# A nanobody against a CARD domain-containing protein

The target is a CARD domain-containing protein from Plectus sambesii.

Target sequence: MDEINKRTLQLSTEMLVNDLLLSEAGIYAEMEAIPKINELLNQVEQKEKNESRKAAVEYLLAELQQFSNAAYHIFMDAIEKTGQKDIADKIIKEIRPNAVHLVLQEKKAKSG

Starting nanobody, numbered sequentially rather than by an antibody scheme: EVQLVESGGGLVQAGGSLRLSCVASGIILNRWANAWYRQPPGNERDWVATIYNDRTFYADSVKGRFTVSRDNAKNTLYLQMNSLEPEDTATYYCWDDIRAIWGQGTLVTVSS

Predicted structure:
């Protein structure tokens, strides 16, 4: 996925590890729309069951960065659709603008 | 080809109003995040406002004065700017979050 999407996931990790609900909110069903995601979701679900929700979220966010830009946007939509609008709002209002800003600065530095 | 074209910028006295438009082609603006950013002369590009699933979000500096909206029939993003201040002087850019693309910008100059 693009650097802005990766940066947004990276900047969101601490908040998502603390607050994002997985099986409890039904997020796996919404994420099945992501192409080729099923093996990752099985692994994430097993980590949630066998380790912890926090470990599963951490693993999901690390691996999701290897997926398409569509995966990022479907994931954000899944957060909202599963009743976790407060999490989505923090990303949209606070984290996403910072990610865009940082990537723009990095592009200027490489071009300049 | 995907394009975003801003219009509606110009010179306005402090306390005045302007409405910016961003017409999209090659994409549909609805459903996902679309945003306005602004770049004051000699400064970095700053987030102004975002619309996502009919919810709107604003930078503190413009809250209560600016309104972001979309017209799906016209595939157009709008920014209504009221009670303009000299500090609002900037080039305003339309942003499509899905494609990570910018418009060309439209200049707004607010005279004191």
């Amino acid at each position: 996925m693009d650097e802005i999407n990766k940066r947004t996931l990276q900047l969101s990790t601490e908040m998502l590890v603390n607050d994002l609900l997985l099986s409890e909110a039904g997020i796996y069903a919404e994420m099945e729309a992501i192409p080729k995601i099923n093996e990752l979701l099985n692994q994430v679900e097993q980590k949630e069951k066998n380790e912890s929700r926090k470990a599963a979220v951490e693993y999901l966010l690390a691996e999701l960065q290897q997926f398409s830009n569509a995966a990022y946007h479907i994931f954000m939509d899944a957060i909202e659709k599963t009743g976790q609008k407060d999490i989505a709002d923090k990303i949209i209002k606070e984290i996403r603008p910072n990610a865009v800003h940082l990537v723009l600065q990095e592009k200027k530095a490489k071009s300049g | 080809e995907v394009q975003l074209v801003e219009s509606g910028g110009g010179l306005v006295q402090a306390g005045g109003s302007l409405r910016l438009s961003c017409v999209a082609s090659g994409i549909i603006l609805n459903r996902w995040a679309n945003a306005w950013y602004r770049q004051p002369p000699g400064n970095e590009r700053d987030w102004v406002a975002t619309i996502y699933n009919d919810r709107t979000f604003y930078a503190d500096s413009v809250k209560g004065r600016f309104t972001v909206s979309r017209d799906n029939a016209k595939n157009t993003l709008y920014l209504q700017m009221n009670s303009l201040e000299p500090e609002d002087t900037a080039t305003y850019y339309c942003w499509d979050d899905i494609r990570a693309i910018w418009g060309q910008g439209t200049l707004v100059t607010v005279s004191s």

All structures and outcomes here are computed predictions, plausible but untested by experiment.

## CDR3 and CDR2 against the target's helices

Trial 1 makes the substitution Asp97Phe in the binder's CDR3, and predicted binding is far weaker than for the starting design. Asp97 forms a salt bridge with the target's Arg96, whereas the variant cannot be placed on the target with confidence. Phenylalanine removes the negative charge and adds a bulky ring, and either could be responsible. The starting design remains the running best.

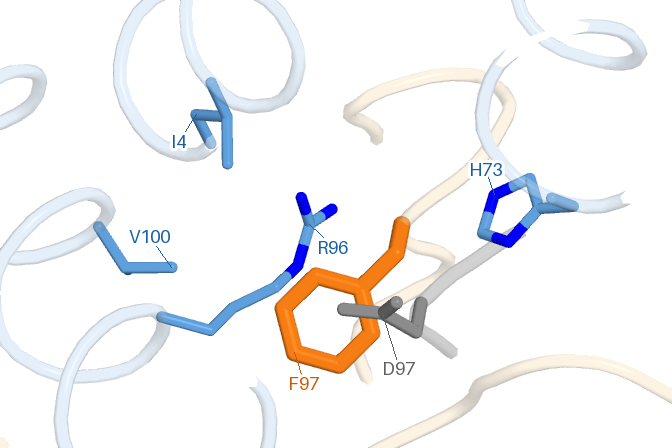
Asp97Phe near the target's Ile4, His73, Arg96 and Val100, with the old side chain in gray, the new one in orange and target residues in blue. Throughout, dashed lines are the polar contacts of just the one model drawn; only those that persist from model to model count as bonds in the text.

Trial 2, Thr50Leu/Tyr52Met in CDR2, ranks far worse and is dropped. In the running best, both binder residues rest against the target's Ile92, and Tyr52 also lies against its Glu80. The model finds no reliable arrangement for the variant. Leucine and methionine might seem good partners for isoleucine, so shape or hydroxyl groups may matter here, though the two substitutions cannot be judged separately.

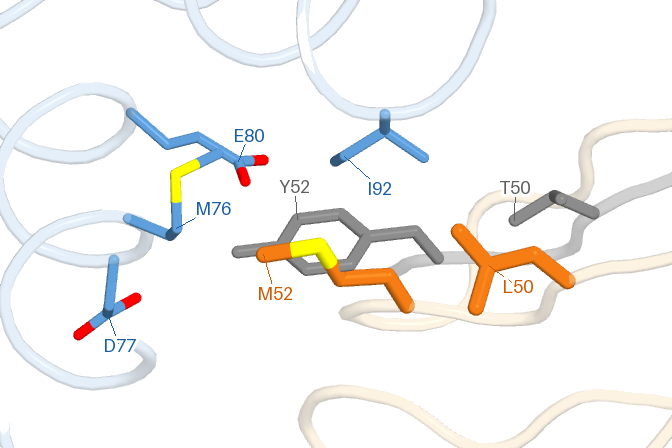
Thr50Leu/Tyr52Met with the target's Met76, Asp77, Glu80 and Ile92.

## CDR3 at the target's N-terminus, and CDR1

In trial 3, Ala100Leu in CDR3 improves predicted binding. Alanine only grazes the target's Asp2, in a loop at the N-terminus, while leucine reaches far enough to lie against it. The backbone of the binder's Asp97 also gains a hydrogen bond to the target's Arg96. The longer side chain probably fills space that alanine leaves open, and this variant becomes the running best.

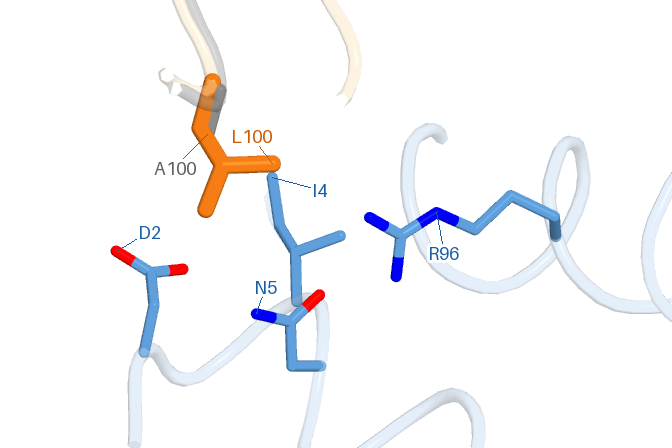
Ala100Leu with the target's Asp2, Ile4, Asn5 and Arg96.

Trial 4 tests Ile28Thr in CDR1, and predicted binding is essentially unchanged. Neither side chain makes lasting contact with the target. The binder's Asn53 loses its hydrogen bond to the target's Glu80 at no evident cost, suggesting that this bond contributes little. The running best keeps Ile28.

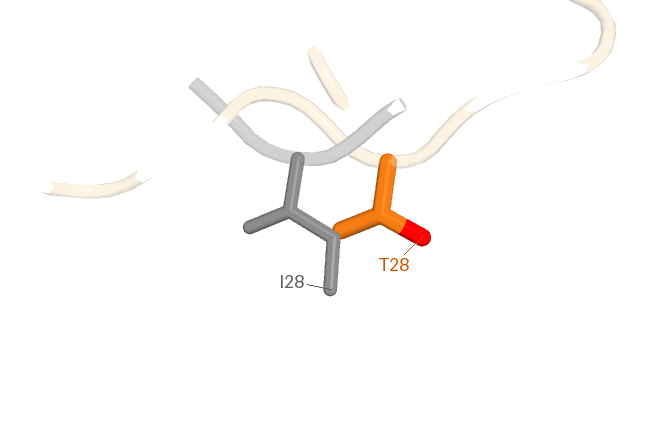
Ile28Thr, with no target residue close enough to be drawn.

With Leu100Tyr, trial 5 ranks far worse, so leucine stays. Tyrosine keeps the contact with the target's Asp2, extends to its Asn5 and Asn69, and hydrogen-bonds to its Asn5 and His73. Meanwhile, the backbone hydrogen bond from the binder's Asp97 to the target's Arg96 disappears. Accommodating the large ring may shift CDR3 unfavorably. A richer set of contacts need not mean a better design.

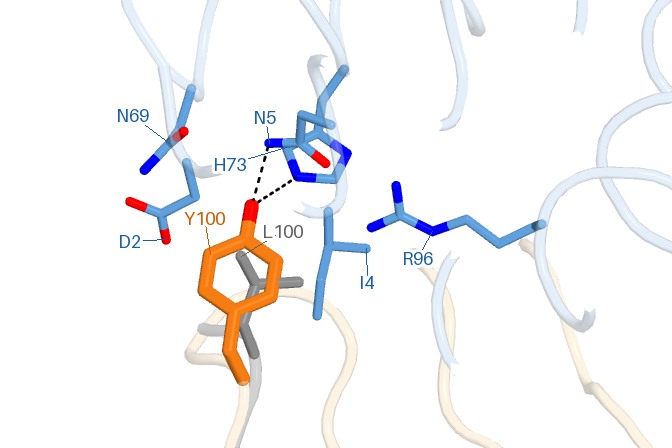
Leu100Tyr with the target's Asp2, Ile4, Asn5, Asn69, His73 and Arg96.

## The CDR2 flank and the neighboring loops

Trial 6, Phe57Gly in CDR2, leaves predicted binding about the same. Phenylalanine covers the target's Asp89, Ile92 and Lys93, while glycine merely brushes Lys93. The binder's Arg55 now leans on the target's Asp89, and the binder's Lys63 is no longer near the like charge of the target's Lys93. These shifts may offset the loss, or the ring may contribute little. Phe57 is retained.

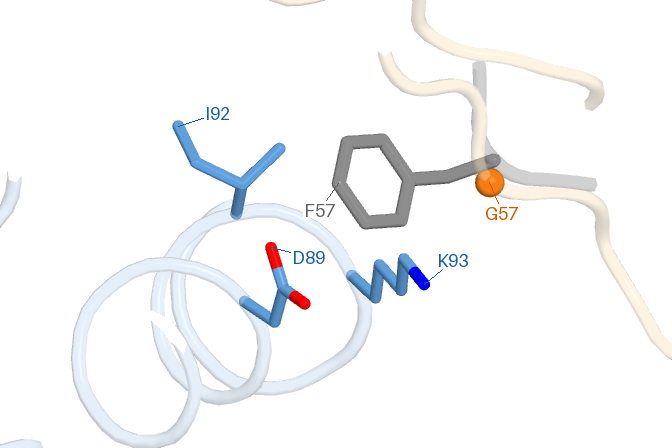
Phe57Gly with the target's Asp89, Ile92 and Lys93.

Trial 7 combines Arg31His/Arg55Lys/Asp97Phe, one in each CDR, and predicted binding is greatly reduced. In the running best, the binder's Arg31 forms a salt bridge with the target's Asp77, Arg55 pairs with its Glu80 and Asp89, and Asp97 with its Arg96. The variant has no dependable modelled position and is discarded. Asp97Phe was similarly damaging alone, so the result says little about the other two substitutions.

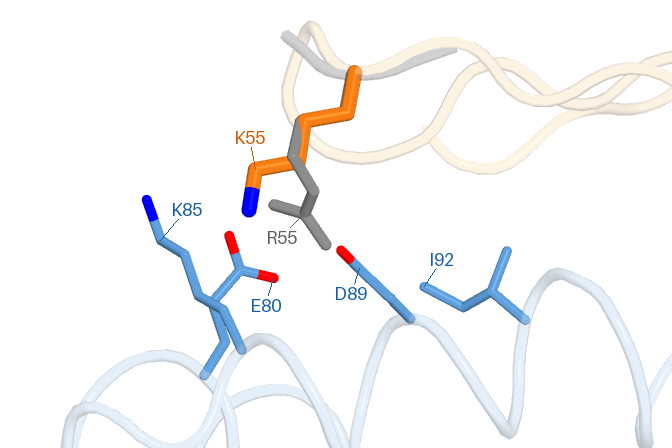
Arg55Lys with the target's Glu80, Lys85, Asp89 and Ile92, the variant superimposed on the earlier design's pose.

Predicted binding is weaker in trial 8, Leu100Val. Valine touches the target's Ile4 as well as its Asp2, but the binder's Asp97 again loses its backbone hydrogen bond to the target's Arg96. Since alanine, valine and tyrosine all rank below leucine, position 100 seems to prefer leucine's particular length and branching. The running best is unchanged.

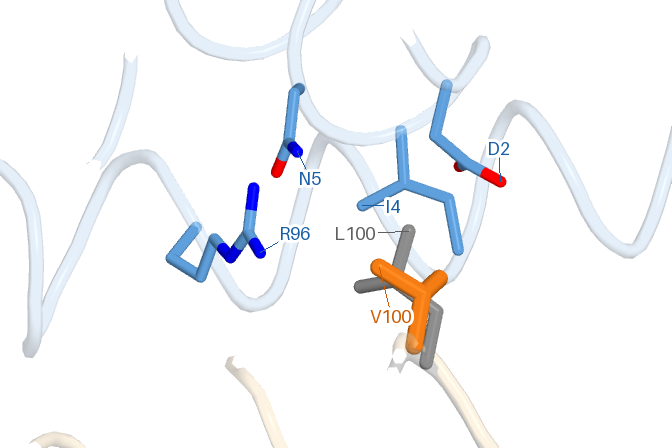
Leu100Val with the target's Asp2, Ile4, Asn5 and Arg96.

## The loops around the target's His73, Asp77 and Asp89

Trial 9 introduces Trp32Phe/Phe57Tyr/Ile98Leu and ranks better, becoming the running best. The binder's Phe32 in CDR1 and Leu98 in CDR3 sit against the target's His73, as their predecessors did. Tyr57 gives up contact with the target's Lys93 but still covers its Asp89 and Ile92, and the added hydroxyl hydrogen-bonds to Asp89.

Elsewhere, the binder's Tyr52 gains a hydrogen bond to the target's Asp77, and the binder's Leu100 reaches the target's Ile4. Hydroxyls suit these acidic partners, but no single substitution can be credited. The backbone bond from the binder's Asp97 to the target's Arg96 is lost here too, so it is evidently not required for a good ranking.

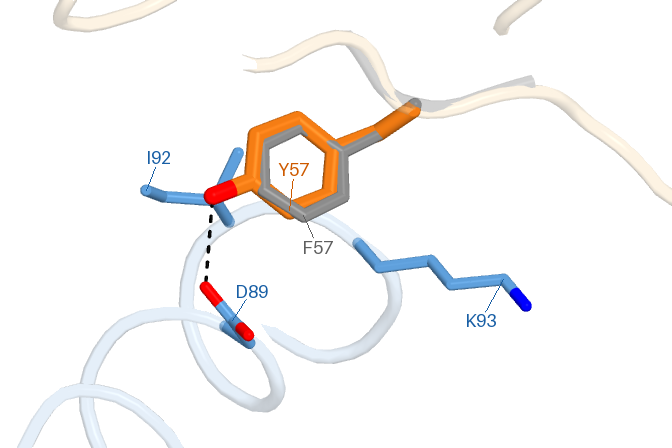
Phe57Tyr with the target's Asp89, Ile92 and Lys93.

Trial 10, Arg55Gly/Leu100Tyr, gives much weaker predicted binding and is not kept. The binder gives up Arg55, which pairs with the target's Glu80 and Asp89 and lies along its Lys85, and Leu100, which meets its Asp2 and Ile4. No trustworthy complex emerges. Tyrosine at position 100 was already costly alone, so this does not show that the arginine is needed.

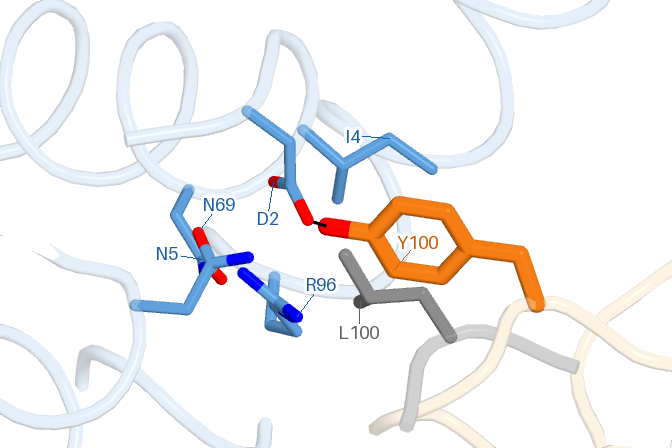
Leu100Tyr with the target's Asp2, Ile4, Asn5, Asn69 and Arg96.

In trial 11, Phe32Arg/Asn53Leu/Asp97Asn ranks far below the running best and is set aside. The binder's Arg32 trades contact with the target's His73 for a salt bridge to its Asp77, while the binder's Arg31 loses its own bridge to that aspartate. Leu53 cannot hydrogen-bond to the target's Glu80 as asparagine did, and hardly reaches it. Asn97 keeps a backbone hydrogen bond to the target's His73, but offers its Arg96 only a neutral hydrogen bond in place of the salt bridge. That fits a need for negative charge at position 97, although the other substitutions could share the blame.

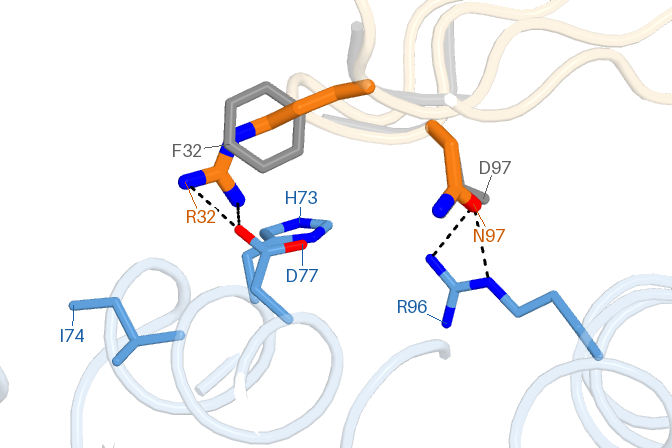
Phe32Arg and Asp97Asn with the target's His73, Ile74, Asp77 and Arg96.

Trial 12 brings Tyr58Trp/Arg99Asp, and predicted binding is stronger. The binder's position 58, in CDR2, only skims the target's Lys93 with either ring, and position 99, in CDR3, has no consistent target contact before or after. Direct contacts therefore do not explain the gain.

The effect may be indirect. The binder's Phe32 now also lies against the target's Tyr72 and Met76, and the binder's Lys63 no longer sits near the target's Lys93. The binder's Arg31 loses its salt bridge to the target's Asp77, but also its unfavorable closeness to the target's Lys81. Both substitutions pass into the running best.

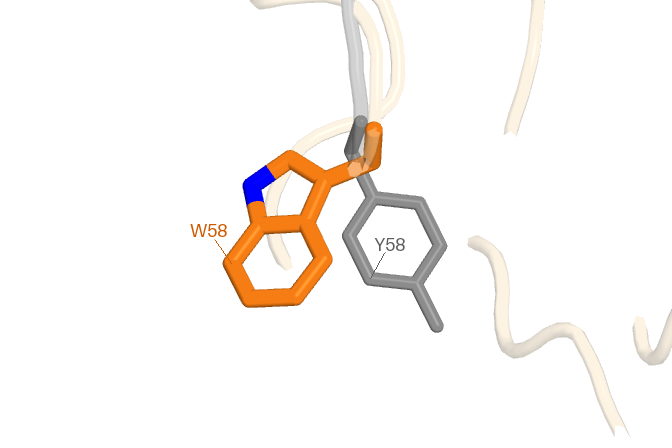
Tyr58Trp, with no target residue close enough to be drawn.

## CDR2 and CDR1 near the target's Glu80

Trial 13, Arg55His, makes no appreciable difference to predicted binding. Arginine forms salt bridges with the target's Glu80 and Asp89, but also brings its positive charge close to the target's Lys85. Histidine hydrogen-bonds to Glu80 and still touches Lys85, without that repulsion. In such a mixed-charge patch, the lost attraction and the relieved repulsion may roughly cancel. The running best keeps Arg55.

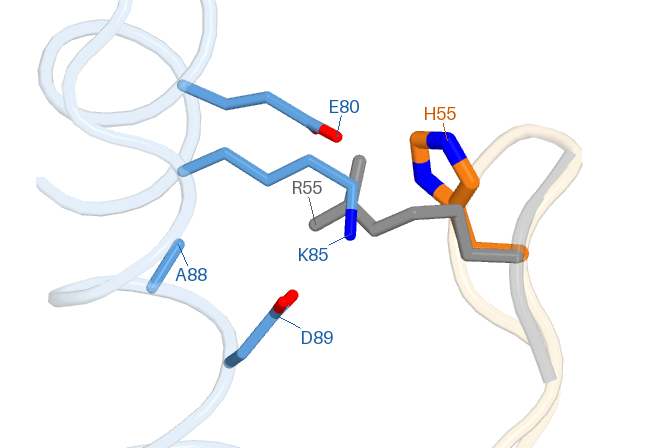
Arg55His with the target's Glu80, Lys85, Ala88 and Asp89.

Trial 14 pairs Phe32His/Arg55His, and predicted binding is reduced. The binder's Phe32 spans the target's Tyr72, His73, Met76 and Asp77, whereas His32 meets only His73. The binder's His55 touches the target's Lys85, this time without bonding to its Glu80. Because Arg55His alone was neutral, Phe32His is the likely cause: a smaller, more polar ring appears to cover this helical surface less well. Neither substitution is kept.

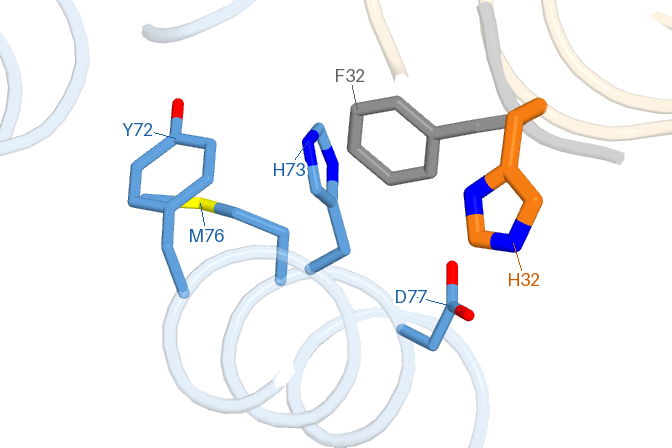
Phe32His with the target's Tyr72, His73, Met76 and Asp77.

Tyr57Thr, in trial 15, ranks worse, and tyrosine stays. Threonine also carries a hydroxyl, but it loses the hydrogen bond and packing with the target's Asp89 and only just reaches its Ile92. A new hydrogen bond from the binder's Tyr52 to the backbone of the target's Asp77 does not compensate. Since replacing phenylalanine with glycine cost little in an earlier design, tyrosine's value may lie in holding a hydroxyl far enough out to meet the target's Asp89.

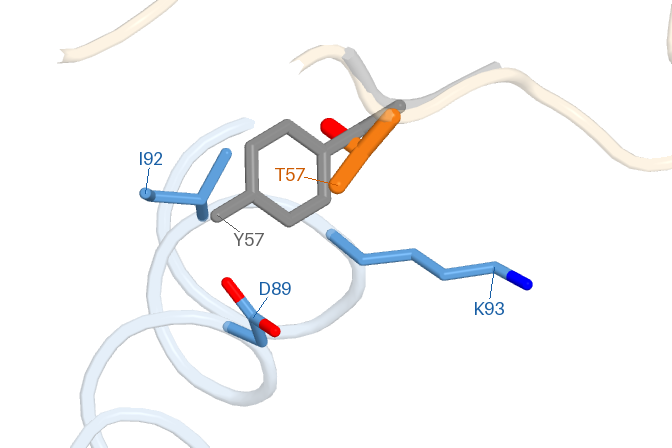
Tyr57Thr with the target's Asp89, Ile92 and Lys93.

In trial 16, Arg55Asn ranks level with the running best and is not adopted. Asparagine hydrogen-bonds to the target's Glu80, giving up both the salt bridges and the contact with its Lys85. The binder's Tyr52 again gains a bond to the backbone of the target's Asp77. As with histidine, a neutral hydrogen-bond donor seems sufficient.

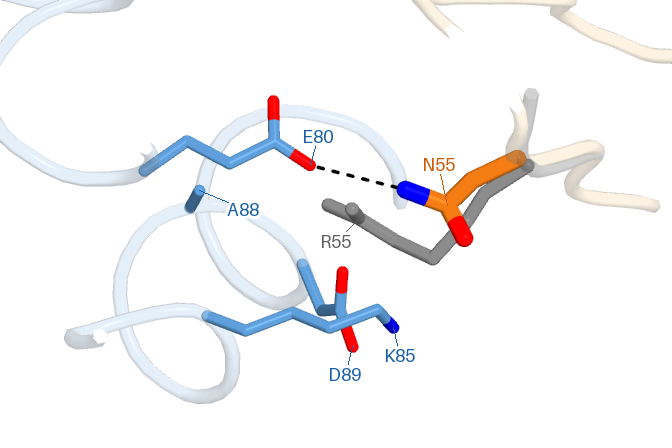
Arg55Asn with the target's Glu80, Lys85, Ala88 and Asp89.

Trial 17 tries Thr50Ile/Tyr52Glu/Leu100His, and predicted binding is far weaker. In the running best, the binder's Thr50 and Tyr52 meet the target's Ile92, Tyr52 hydrogen-bonds to the target's Asp77 and Met76 backbone, and Leu100 lies against its Asp2. The variant's placement is uncertain, and it is dropped. Glutamate near the target's Asp77 and Glu80 could be repelled, but any of the three substitutions may contribute.

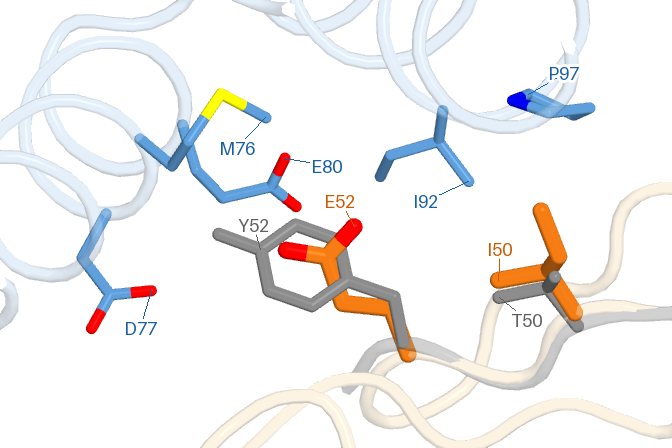
Thr50Ile and Tyr52Glu with the target's Met76, Asp77, Glu80, Ile92 and Pro97, the variant superimposed on the earlier design's pose.

## The whole interface

The best design overall comes from trial 12 and carries Trp32Phe/Phe57Tyr/Tyr58Trp/Ile98Leu/Arg99Asp/Ala100Leu. It ranks far better than the start, and its interface is predicted with confidence.

Final sequence: EVQLVESGGGLVQAGGSLRLSCVASGIILNRFANAWYRQPPGNERDWVATIYNDRTYWADSVKGRFTVSRDNAKNTLYLQMNSLEPEDTATYYCWDDLDLIWGQGTLVTVSS

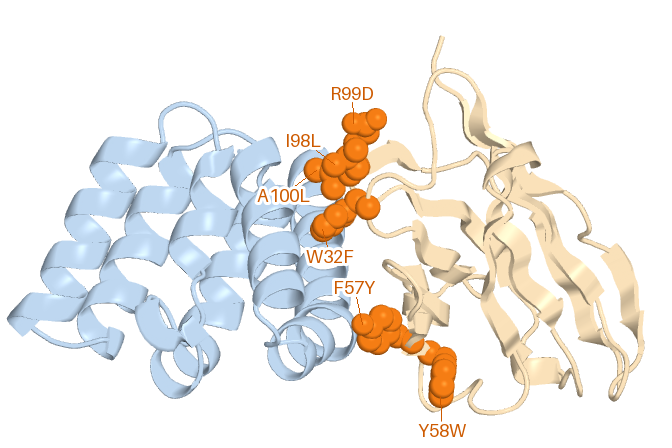
The whole final complex, with the target in pale blue, the binder in pale orange and the side chains that differ from the start as orange spheres.

## What this target wants from a binder

In CDR3, the predictions favor an aspartate at position 97 facing the target's Arg96, and a leucine at 100 beside its Asp2. In CDR1, they favor a hydrophobic ring such as Phe32 across the target's Tyr72, His73 and Met76. In CDR2, they favor Tyr57 reaching the target's Asp89, and keeping Thr50 and Tyr52 over its Ile92, although those two were never changed separately. The binder's position 55 is more permissive, accepting arginine, histidine or asparagine opposite the target's Glu80. The binder's Trp58, Leu98 and Asp99 belong to improved designs, but their individual worth is unknown.

The framework supplies the rest of the modelled interface and was never varied. The binder's Tyr37, Arg45, Trp47 and Trp102 lie along the target's Lys93, Pro97, Val100 and Leu104, and the binder's Glu44 pairs with the target's Lys108.

The predictions argue against removing the charge at binder position 97, placing tyrosine or valine at 100, making position 32 polar, or shortening Tyr57 to threonine. On this surface, a side chain that fits its surroundings appears to count for more than one that simply adds contacts.